# Substitutions in a nanobody against a phage gp6-like head-tail connector protein

The starting design was a nanobody (VHH) of 115 residues, directed at a phage gp6-like head-tail connector protein. How it sat on that target was uncertain, since modelling gave it no reliable placement. Nothing was tested at the bench: all structures and effects on binding are computed predictions.

Target sequence: MLEKIKLALRIDDDSLDEEIQDSIDAAKADLKLSGVVESKIVETDPLIIRAIKTFCKCEFSTDDKESERYKDSYEMIKNHLTLSIDYTTEVTL

Starting nanobody sequence: QLQLVESGGGLVQAGGSMRLSCAASRNIINYVVGWHRQAPGKQRELVAKIGRLMITYADSVKGRFTISRDNTKNTVYLQMNSLKVEDTAVYYCAAVSTSSQTLYWGQGTQVTVSS

Here is the predicted structure of the unmutated complex.
């Protein structure tokens, strides 16, 4: 996953690896908080990869307009995931 | 183990304000923390979340609700302004660890908005 995100961010050195990994982990936590089951948050799933890439692009963007577009795109992908039985947890108390 | 305790719920008139608190039993800097709500007969919905850098609101609460975090008190707040009857629900605090991906829930607090 880290190397895919580094490629998407166009970062070719190791100086930001910890920050990028923290962003990947935050994306996974955000998906889980929103209702995506952990067993479906797999790094080989194209929709999960796209969600994480978009989340990380939002976090690393230095342009407010571009960051807002990535946030909107991420929320759209997440909404599709949370509406799918294939990706969701039934939450019980 | 993370324990979450909600407080601040109760009865309020429409147009009023209320602040919910979610006190955590440990430091929450490495968590994504959010508020969900469930009205009678409805599915639980995410209202607001706060992570390391990103804050997100449901469209139905944008401009009226504000989520914030005080890391020195291990507490997340939901300030609710311009309350409407449709905001009536049980509000649940939830948190996901970014390191373990473990999901934790509070027990909920009732918010009732009267017309």
């Amino acid at each position: 996953m880290l190397e895919k995100i580094k490629l998407a961010l166009r970062i070719d050195d190791d100086s930001l690896d910890e920050e990028i990994q923290d962003s990947i982990d935050a994306a996974k936590a955000d998906l889980k908080l929103s209702g995506v089951v952990e067993s479906k948050i797999v790094e080989t799933d194209p929709l999960i990869i796209r969600a994480i890439k978009t989340f990380c692009k939002c976090e690393f963007s230095t342009d407010d307009k571009e960051s807002e577009r990535y946030k909107d795109s991420y929320e759209m992908i997440k909404n599709h995931l949370t509406l799918s039985i294939d990706y969701t947890t039934e939450v019980t108390l | 183990q993370l324990q979450l305790v909600e407080s601040g719920g109760g009865l309020v008139q429409a147009g009023g304000s209320m602040r919910l608190s979610c006190a955590a039993s440990r430091n929450i800097i490495n968590y994504v923390v959010g508020w969900h709500r469930q009205a009678p007969g409805k599915q639980r919905e995410l209202v607001a979340k706060i992570g390391r850098l990103m804050i997100t609101y449901a469209d139905s609460v944008k401009g009226r609700f504000t989520i914030s975090r005080d890391n020195t008190k291990n507490t997340v707040y939901l300030q609710m302004n311009s309350l409407k009857v449709e905001d009536t629900a049980v509000y649940y605090c939830a948190a996901v660890s970014t390191s373990s991906q473990t999901l934790y829930w509070g027990q909920g607090t009732q918010v009732t908005v009267s017309s």

Residues are numbered sequentially along each chain, not by an antibody scheme, and belong to the binder unless marked as the target's. Each variant was made from the running best and compared with it.

## 1. V96I

Should V96I be adopted, the prediction ran, the target would be held more weakly. Isoleucine lengthened this branched CDR3 side chain by one carbon. Neither design could be placed reliably, so contacts could not explain the loss. The starting design remained the running best.

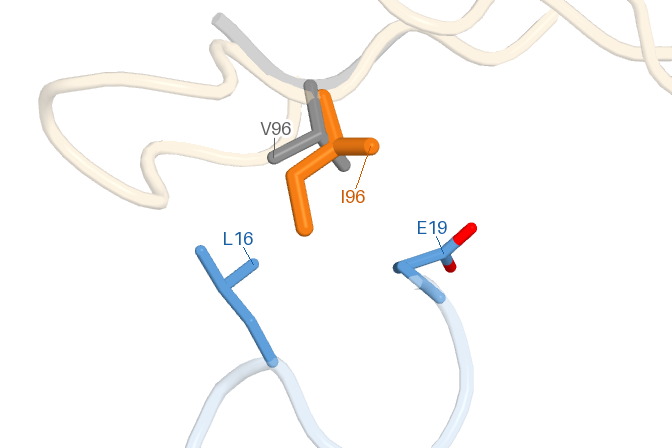
V96I near target L16 and E19, with the old binder laid onto the new pose, the old side chain gray, the new one orange and target residues blue. Dashes in these pictures mark polar contacts in a single prediction; the discussion ignores those that don't recur across predictions.

## 2. G34A and L53D

Set against the running best, the variant with G34A and L53D was predicted to bind more weakly. It added a methyl group in CDR1 and replaced a hydrophobic CDR2 side chain with an acid. Its position on the target stayed unresolved, and neither substitution could be blamed alone. Both were dropped.

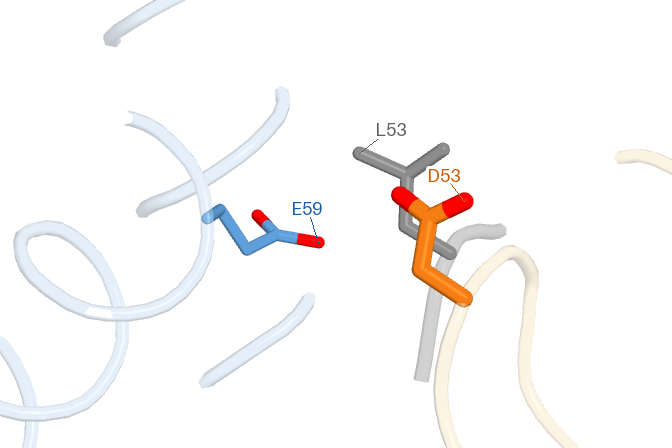
L53D beside target E59.

## 3. R52W and L103A

When R52W and L103A went into the binder, predicted affinity fell. CDR2 exchanged a positive charge for a bulky aromatic ring, while CDR3 lost most of a hydrophobic side chain. With no dependable complex to inspect, the cause remained open, and the starting design stood.

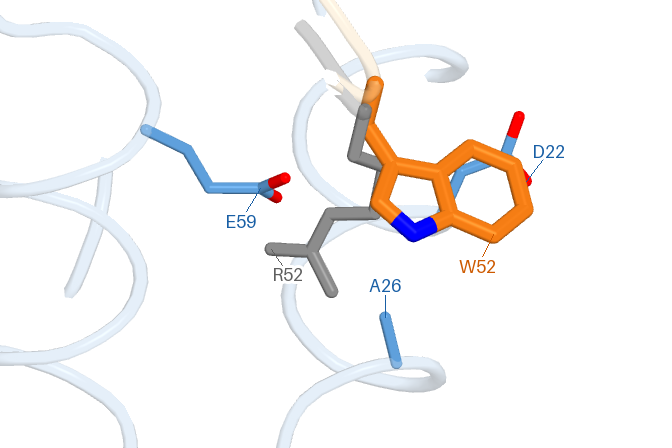
R52W with target D22, A26 and E59, the old binder laid onto the new pose.

## 4. I55Y and Q101L

Assessed for binding to the target, the variant with I55Y and Q101L was predicted to bind far more strongly than the running best. A well-defined complex now appeared. In CDR3, L101 lay against target K28, A29 and E38 and made a backbone hydrogen bond to target K32. In CDR2, Y55 made a backbone hydrogen bond to target K71.

Leucine plausibly suited this helical surface because alanine and the carbon stems of charged side chains offer nonpolar contact. This comparison could not divide the credit, however, and both substitutions were carried forward.

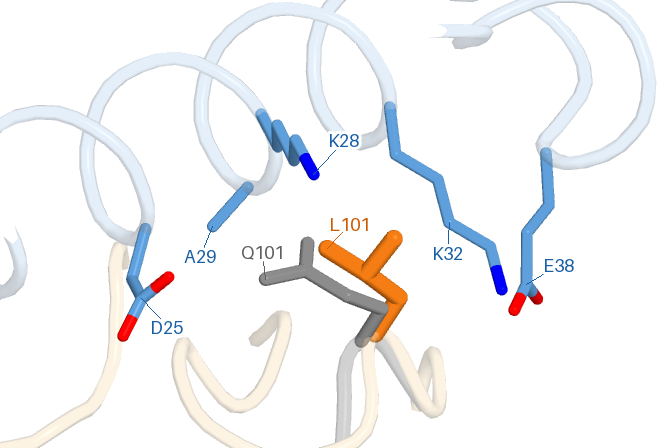
Q101L among target D25, K28, A29, K32 and E38.

## 5. Y55I and T56S

The modelled interaction of the variant with Y55I and T56S gained strength over the running best. The restored I55 kept the bond to target K71, as a backbone interaction can with different side chains. S56 preserved threonine's hydrogen bond to target E75 but no longer packed against it. Elsewhere, V32 lost contact with target L33.

These contacts did not explain the gain. Tyrosine was evidently dispensable, at least alongside S56, which suggested that L101 had mattered more in the preceding variant. This design became the running best.

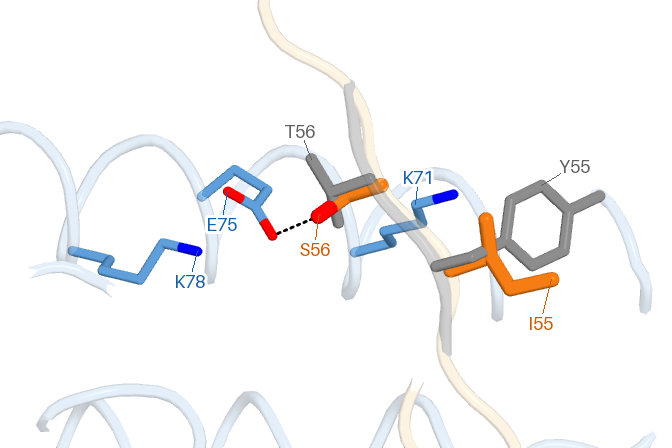
T56S and Y55I with target K71, E75 and K78.

## 6. S100T

Were S100T adopted, the target was expected to be held about equally tightly. Serine and threonine at this CDR3 position both only grazed target E38, so the extra methyl group probably had little to act on. S100 was retained.

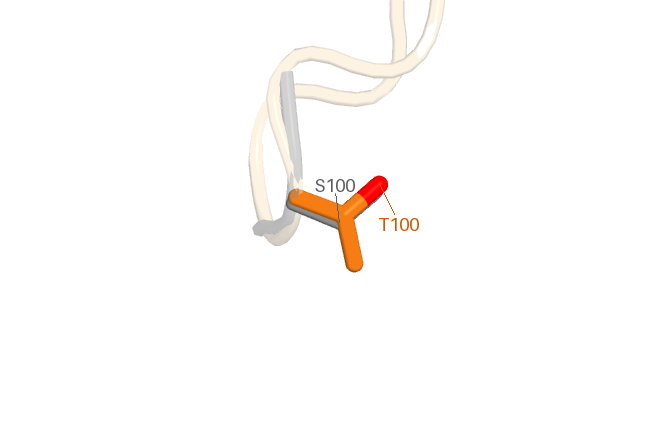
S100T, with no target residue near enough to be drawn.

## 7. I55L and T98V

Compared with the running best, the variant with I55L and T98V bound more weakly in the prediction. L55 kept the backbone bond to target K71. In CDR3, T98 had rested on target D25, A26 and A29, whereas V98 no longer reached the last of these. R52 gained packing against target D22.

Valine resembles threonine in shape but lacks its hydroxyl, which may have been better suited to the neighbouring acid. The change at position 55 could also have contributed, and neither was kept.

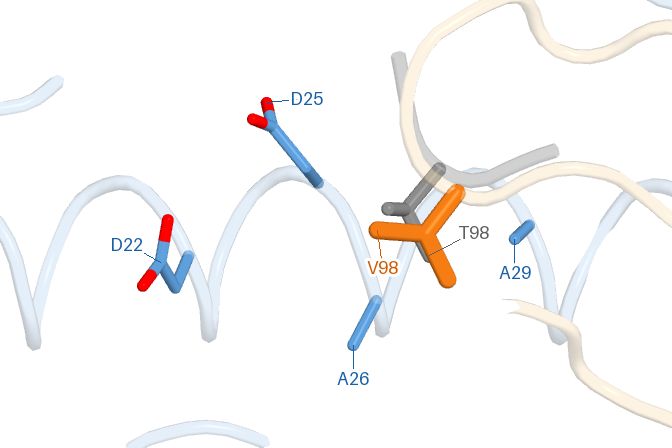
T98V with target D22, D25, A26 and A29.

## 8. S56R and T98H

Putting S56R and T98H into the binder made predicted affinity fall sharply. S56 had hydrogen-bonded to target E75, and T98 had sat against target D25, A26 and A29, but the variant could not be placed with confidence. Although arginine might seem a natural partner for glutamate, both new side chains were much larger, and either may have lacked room. Both were discarded.

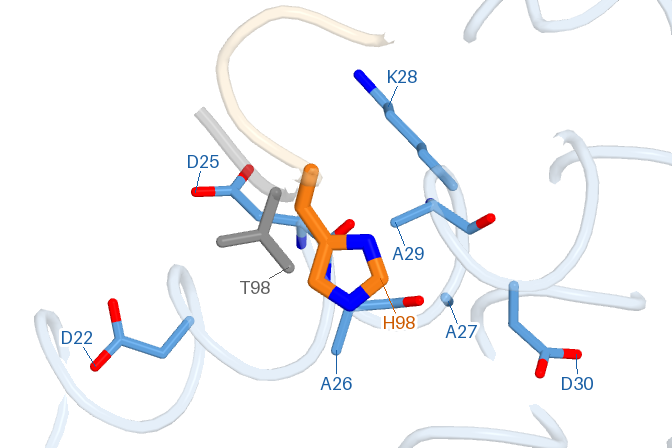
T98H with target D22 and D25 through D30, the variant laid onto the earlier design's pose.

## 9. V96Y

Judged on computed binding, the V96Y variant held the target far less strongly than the running best. V96 had nestled against target A29, K32 and L33, and with tyrosine there the binder had no reliable placement. The likeliest reading was that a large ring did not fit so close to the helix. Isoleucine had also fared worse in the starting design, consistent with a preference for a compact side chain. Valine stayed.

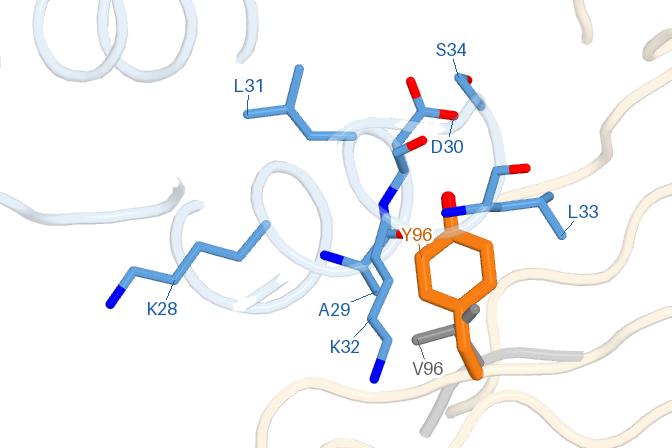
V96Y against target K28 through S34, the variant laid onto the earlier design's pose.

## 10. V32F and S100Y

The predicted interaction of the variant with V32F and S100Y lost much strength against the running best. V32 in CDR1 had leaned on target A29, while S100 had only brushed target E38. With both made aromatic, no dependable arrangement emerged. Crowding at position 32 was plausible, though tyrosine's share was unknown. Neither substitution went forward.

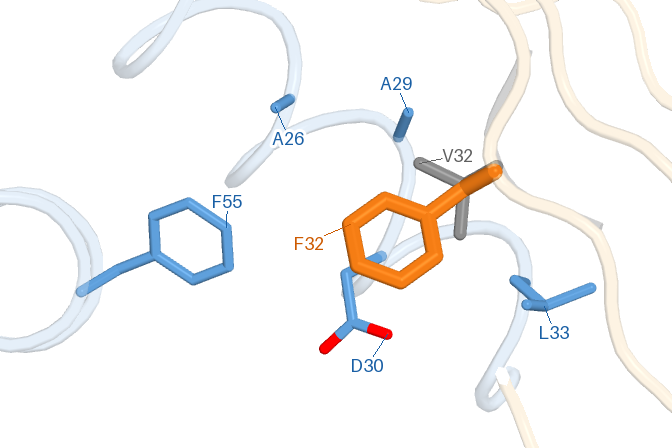
V32F with target A26, A29, D30, L33 and F55.

## 11. V32I and M54F

With V32I and M54F adopted, the target would be held far more weakly, according to the model. I32 extended valine's contact with target A29 to target A26, D30 and L33. In CDR2, M54 had fitted against target F55, C58, K71 and Y74, and F54 no longer touched that tyrosine. L46 in the framework also lost its packing against target L33, and S56 its hydrogen bond to target E75.

Extra bulk at either position may have shifted the binder, so that added contact in one place cost interactions elsewhere. The running best was unchanged.

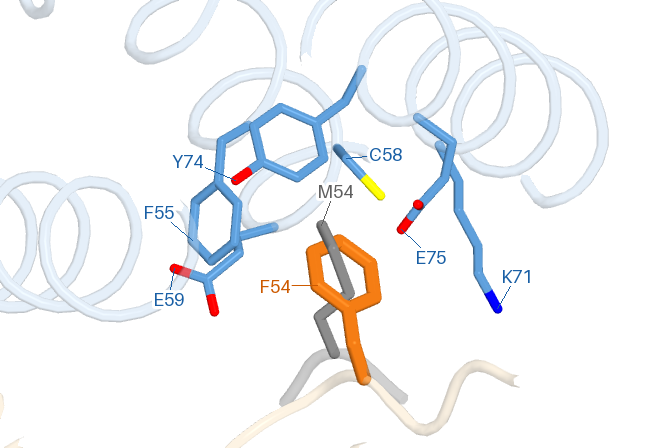
M54F among target F55, C58, E59, K71, Y74 and E75.

## 12. V33E and G34K

Next to the running best, the variant with V33E and G34K was a far weaker binder by prediction. Both original CDR1 residues had made only glancing contact with target L33. The variant sat differently, with K34 forming salt bridges to target E19 and D22 and E33 finding no consistent partner. Those bridges belonged to another binding arrangement, which apparently offered less overall. Both substitutions were set aside.

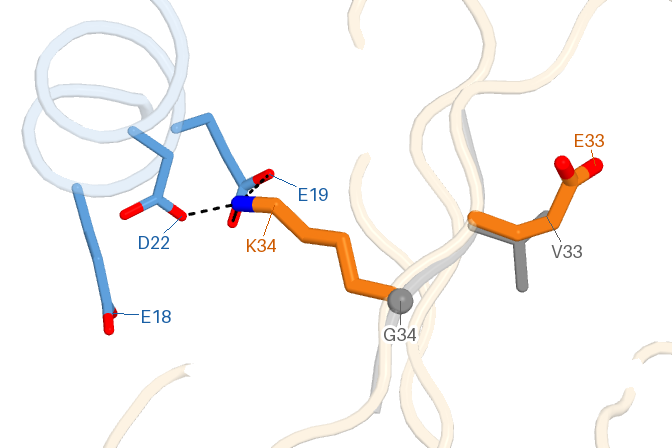
G34K and V33E with target E18, E19 and D22, the old binder laid onto the new pose.

## 13. M54R

When M54R was introduced, computed affinity dropped steeply. Methionine's contacts with target F55, C58, K71 and Y74 gave way to an unresolved complex. That largely nonpolar patch probably suited a flexible, uncharged side chain, whereas arginine would have had to shed water from its charged group to lie there. M54 was kept.

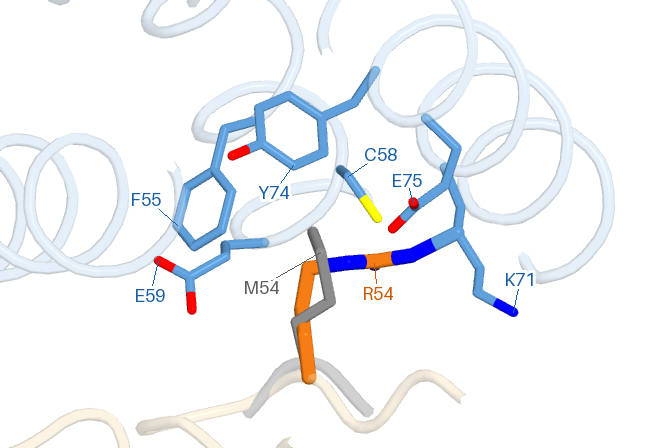
M54R among target F55, C58, E59, K71, Y74 and E75.

## 14. K49W and L101E

On predicted binding, the variant with K49W and L101E fell far short of the running best. K49 in CDR2 had formed salt bridges with target D30 and E75, despite the like charge of target K78 nearby. L101 had covered target K28, A29 and E38. The variant had no trustworthy placement.

Tryptophan could not replace the salt bridges, and glutamate brought a negative charge to a position beside target E38. Either could have done the damage, and neither was retained.

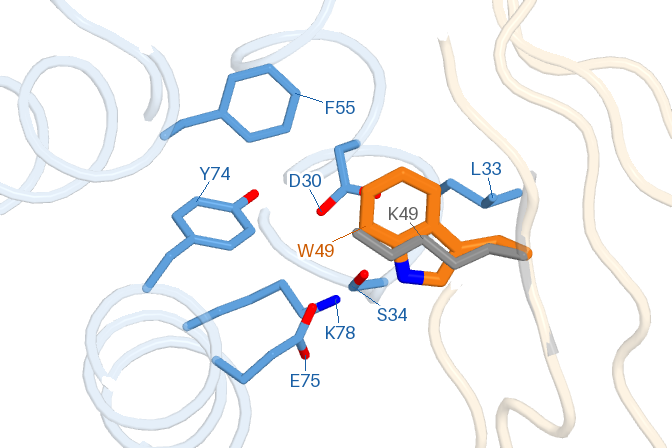
K49W with target D30, L33, F55, Y74, E75 and K78, the variant laid onto the earlier design's pose.

## 15. V96W and T98M

The interaction made by the variant with V96W and T98M was modelled as far weaker than that of the running best. V96 had met target A29, K32 and L33, and T98 target D25, A26 and A29, along one helical face. With both enlarged, the binder's position became uncertain. Tryptophan probably faced the same shortage of space as tyrosine at position 96, although methionine's effect was not isolated. Both were dropped.

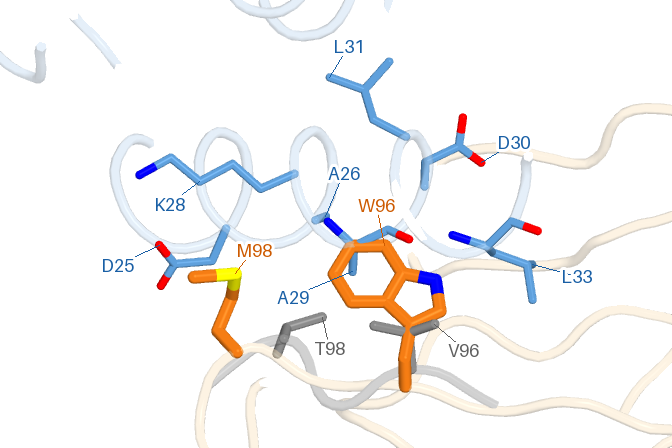
T98M and V96W with target D25, A26, K28, A29, D30 and L33, the variant laid onto the earlier design's pose.

## 16. L53K

Should L53K be adopted, the model indicated, the target would be held more tightly. Leucine had simply rested against target E59. Lysine kept that packing, hydrogen-bonded to the same residue's backbone and formed a salt bridge with target E19.

Its carbon stem seemed to do leucine's job while its charged tip complemented the acidic surroundings. The earlier loss with aspartate here agreed with that reading, though that variant had also carried G34A. L53K entered the running best.

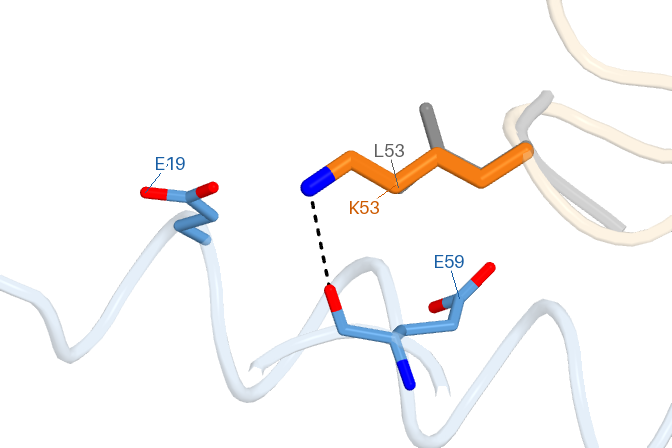
L53K with target E19 and E59.

## 17. G34W and L101V

Versus the running best, the variant with G34W and L101V was expected to bind far more weakly. G34 had scarcely reached target L33, while L101 had lain across target K28, A29 and E38. The new complex could not be modelled with confidence. Tryptophan may have needed space that glycine had not, or valine may have been too short to stand in for leucine. Neither was carried forward.

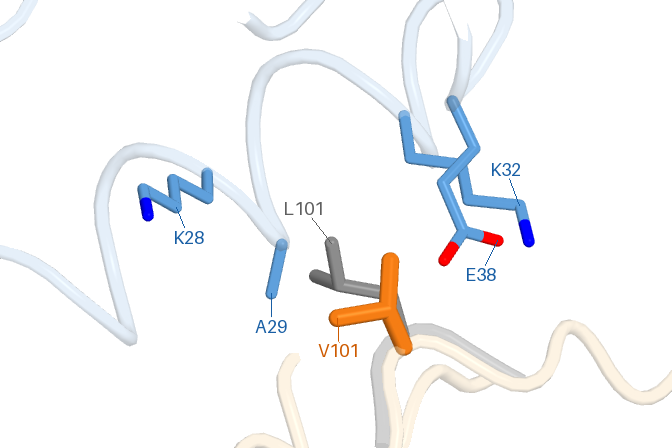
L101V with target K28, A29, K32 and E38, the variant laid onto the earlier design's pose.

## 18. V32D and R52K

Once V32D and R52K were put into the binder, predicted affinity fell a long way. D32 touched target D30 and L33 as well as valine's partner, target A29, but brought its negative charge close to that of target D30. R52 had packed against target D22 and formed a salt bridge with target E59, whereas K52 bridged to target D22 instead. Elsewhere, T98 gained contact with target A29, while L46 parted from target L33 and M54 from target K71.

Charge repulsion and the switched salt bridge were both plausible causes. The running best stood.

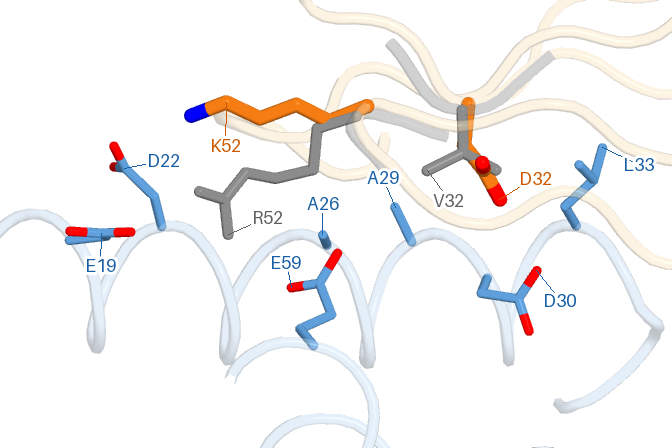
V32D and R52K with target E19, D22, A26, A29, D30, L33 and E59.

## The best design and what the target wants

The best design overall was variant 16, which differed from the start by L53K, T56S and Q101L. It had a confidently modelled interface and was predicted to bind far more strongly than the starting design.

Final nanobody sequence: QLQLVESGGGLVQAGGSMRLSCAASRNIINYVVGWHRQAPGKQRELVAKIGRKMISYADSVKGRFTISRDNTKNTVYLQMNSLKVEDTAVYYCAAVSTSSLTLYWGQGTQVTVSS

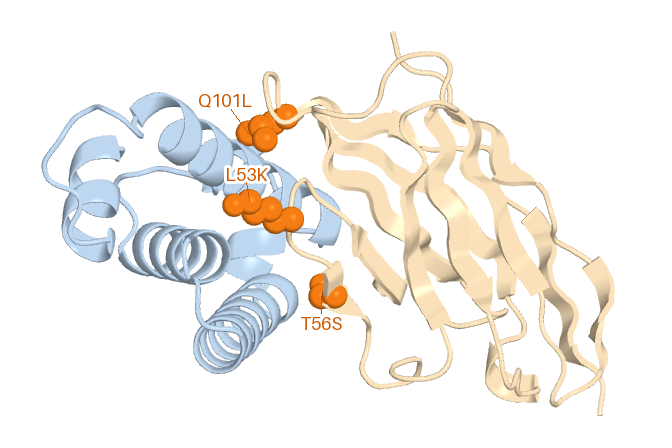
The whole final complex, with the target pale blue, the binder pale orange and the side chains that differ from the start as orange spheres.

Against the target helix bearing D25, A26, A29 and L33, the predictions favored compact, uncharged binder side chains: valine at 32 and 96 and threonine at 98. They favored leucine at 101 to span target K28, A29 and E38. The framework took part too, with H36 and L46 both meeting target L33.

In CDR2 they favored positive charges facing the target's acids, pairing K49 with target D30 and E75, R52 with target E59, and K53 with target E19. Flexible, nonpolar methionine suited position 54, beside target F55, C58 and Y74. Position 55 bonded to target K71 through its backbone, and a small hydroxyl side chain at 56 reached target E75.

The predictions argued most directly against an aromatic ring at 96 and a positive charge at 54. On the less certain evidence of paired substitutions, they also discouraged added bulk at 32, 34, 56 and 98, acids at 32, 33, 53 and 101, and loss of the positive charge at 49 or 52.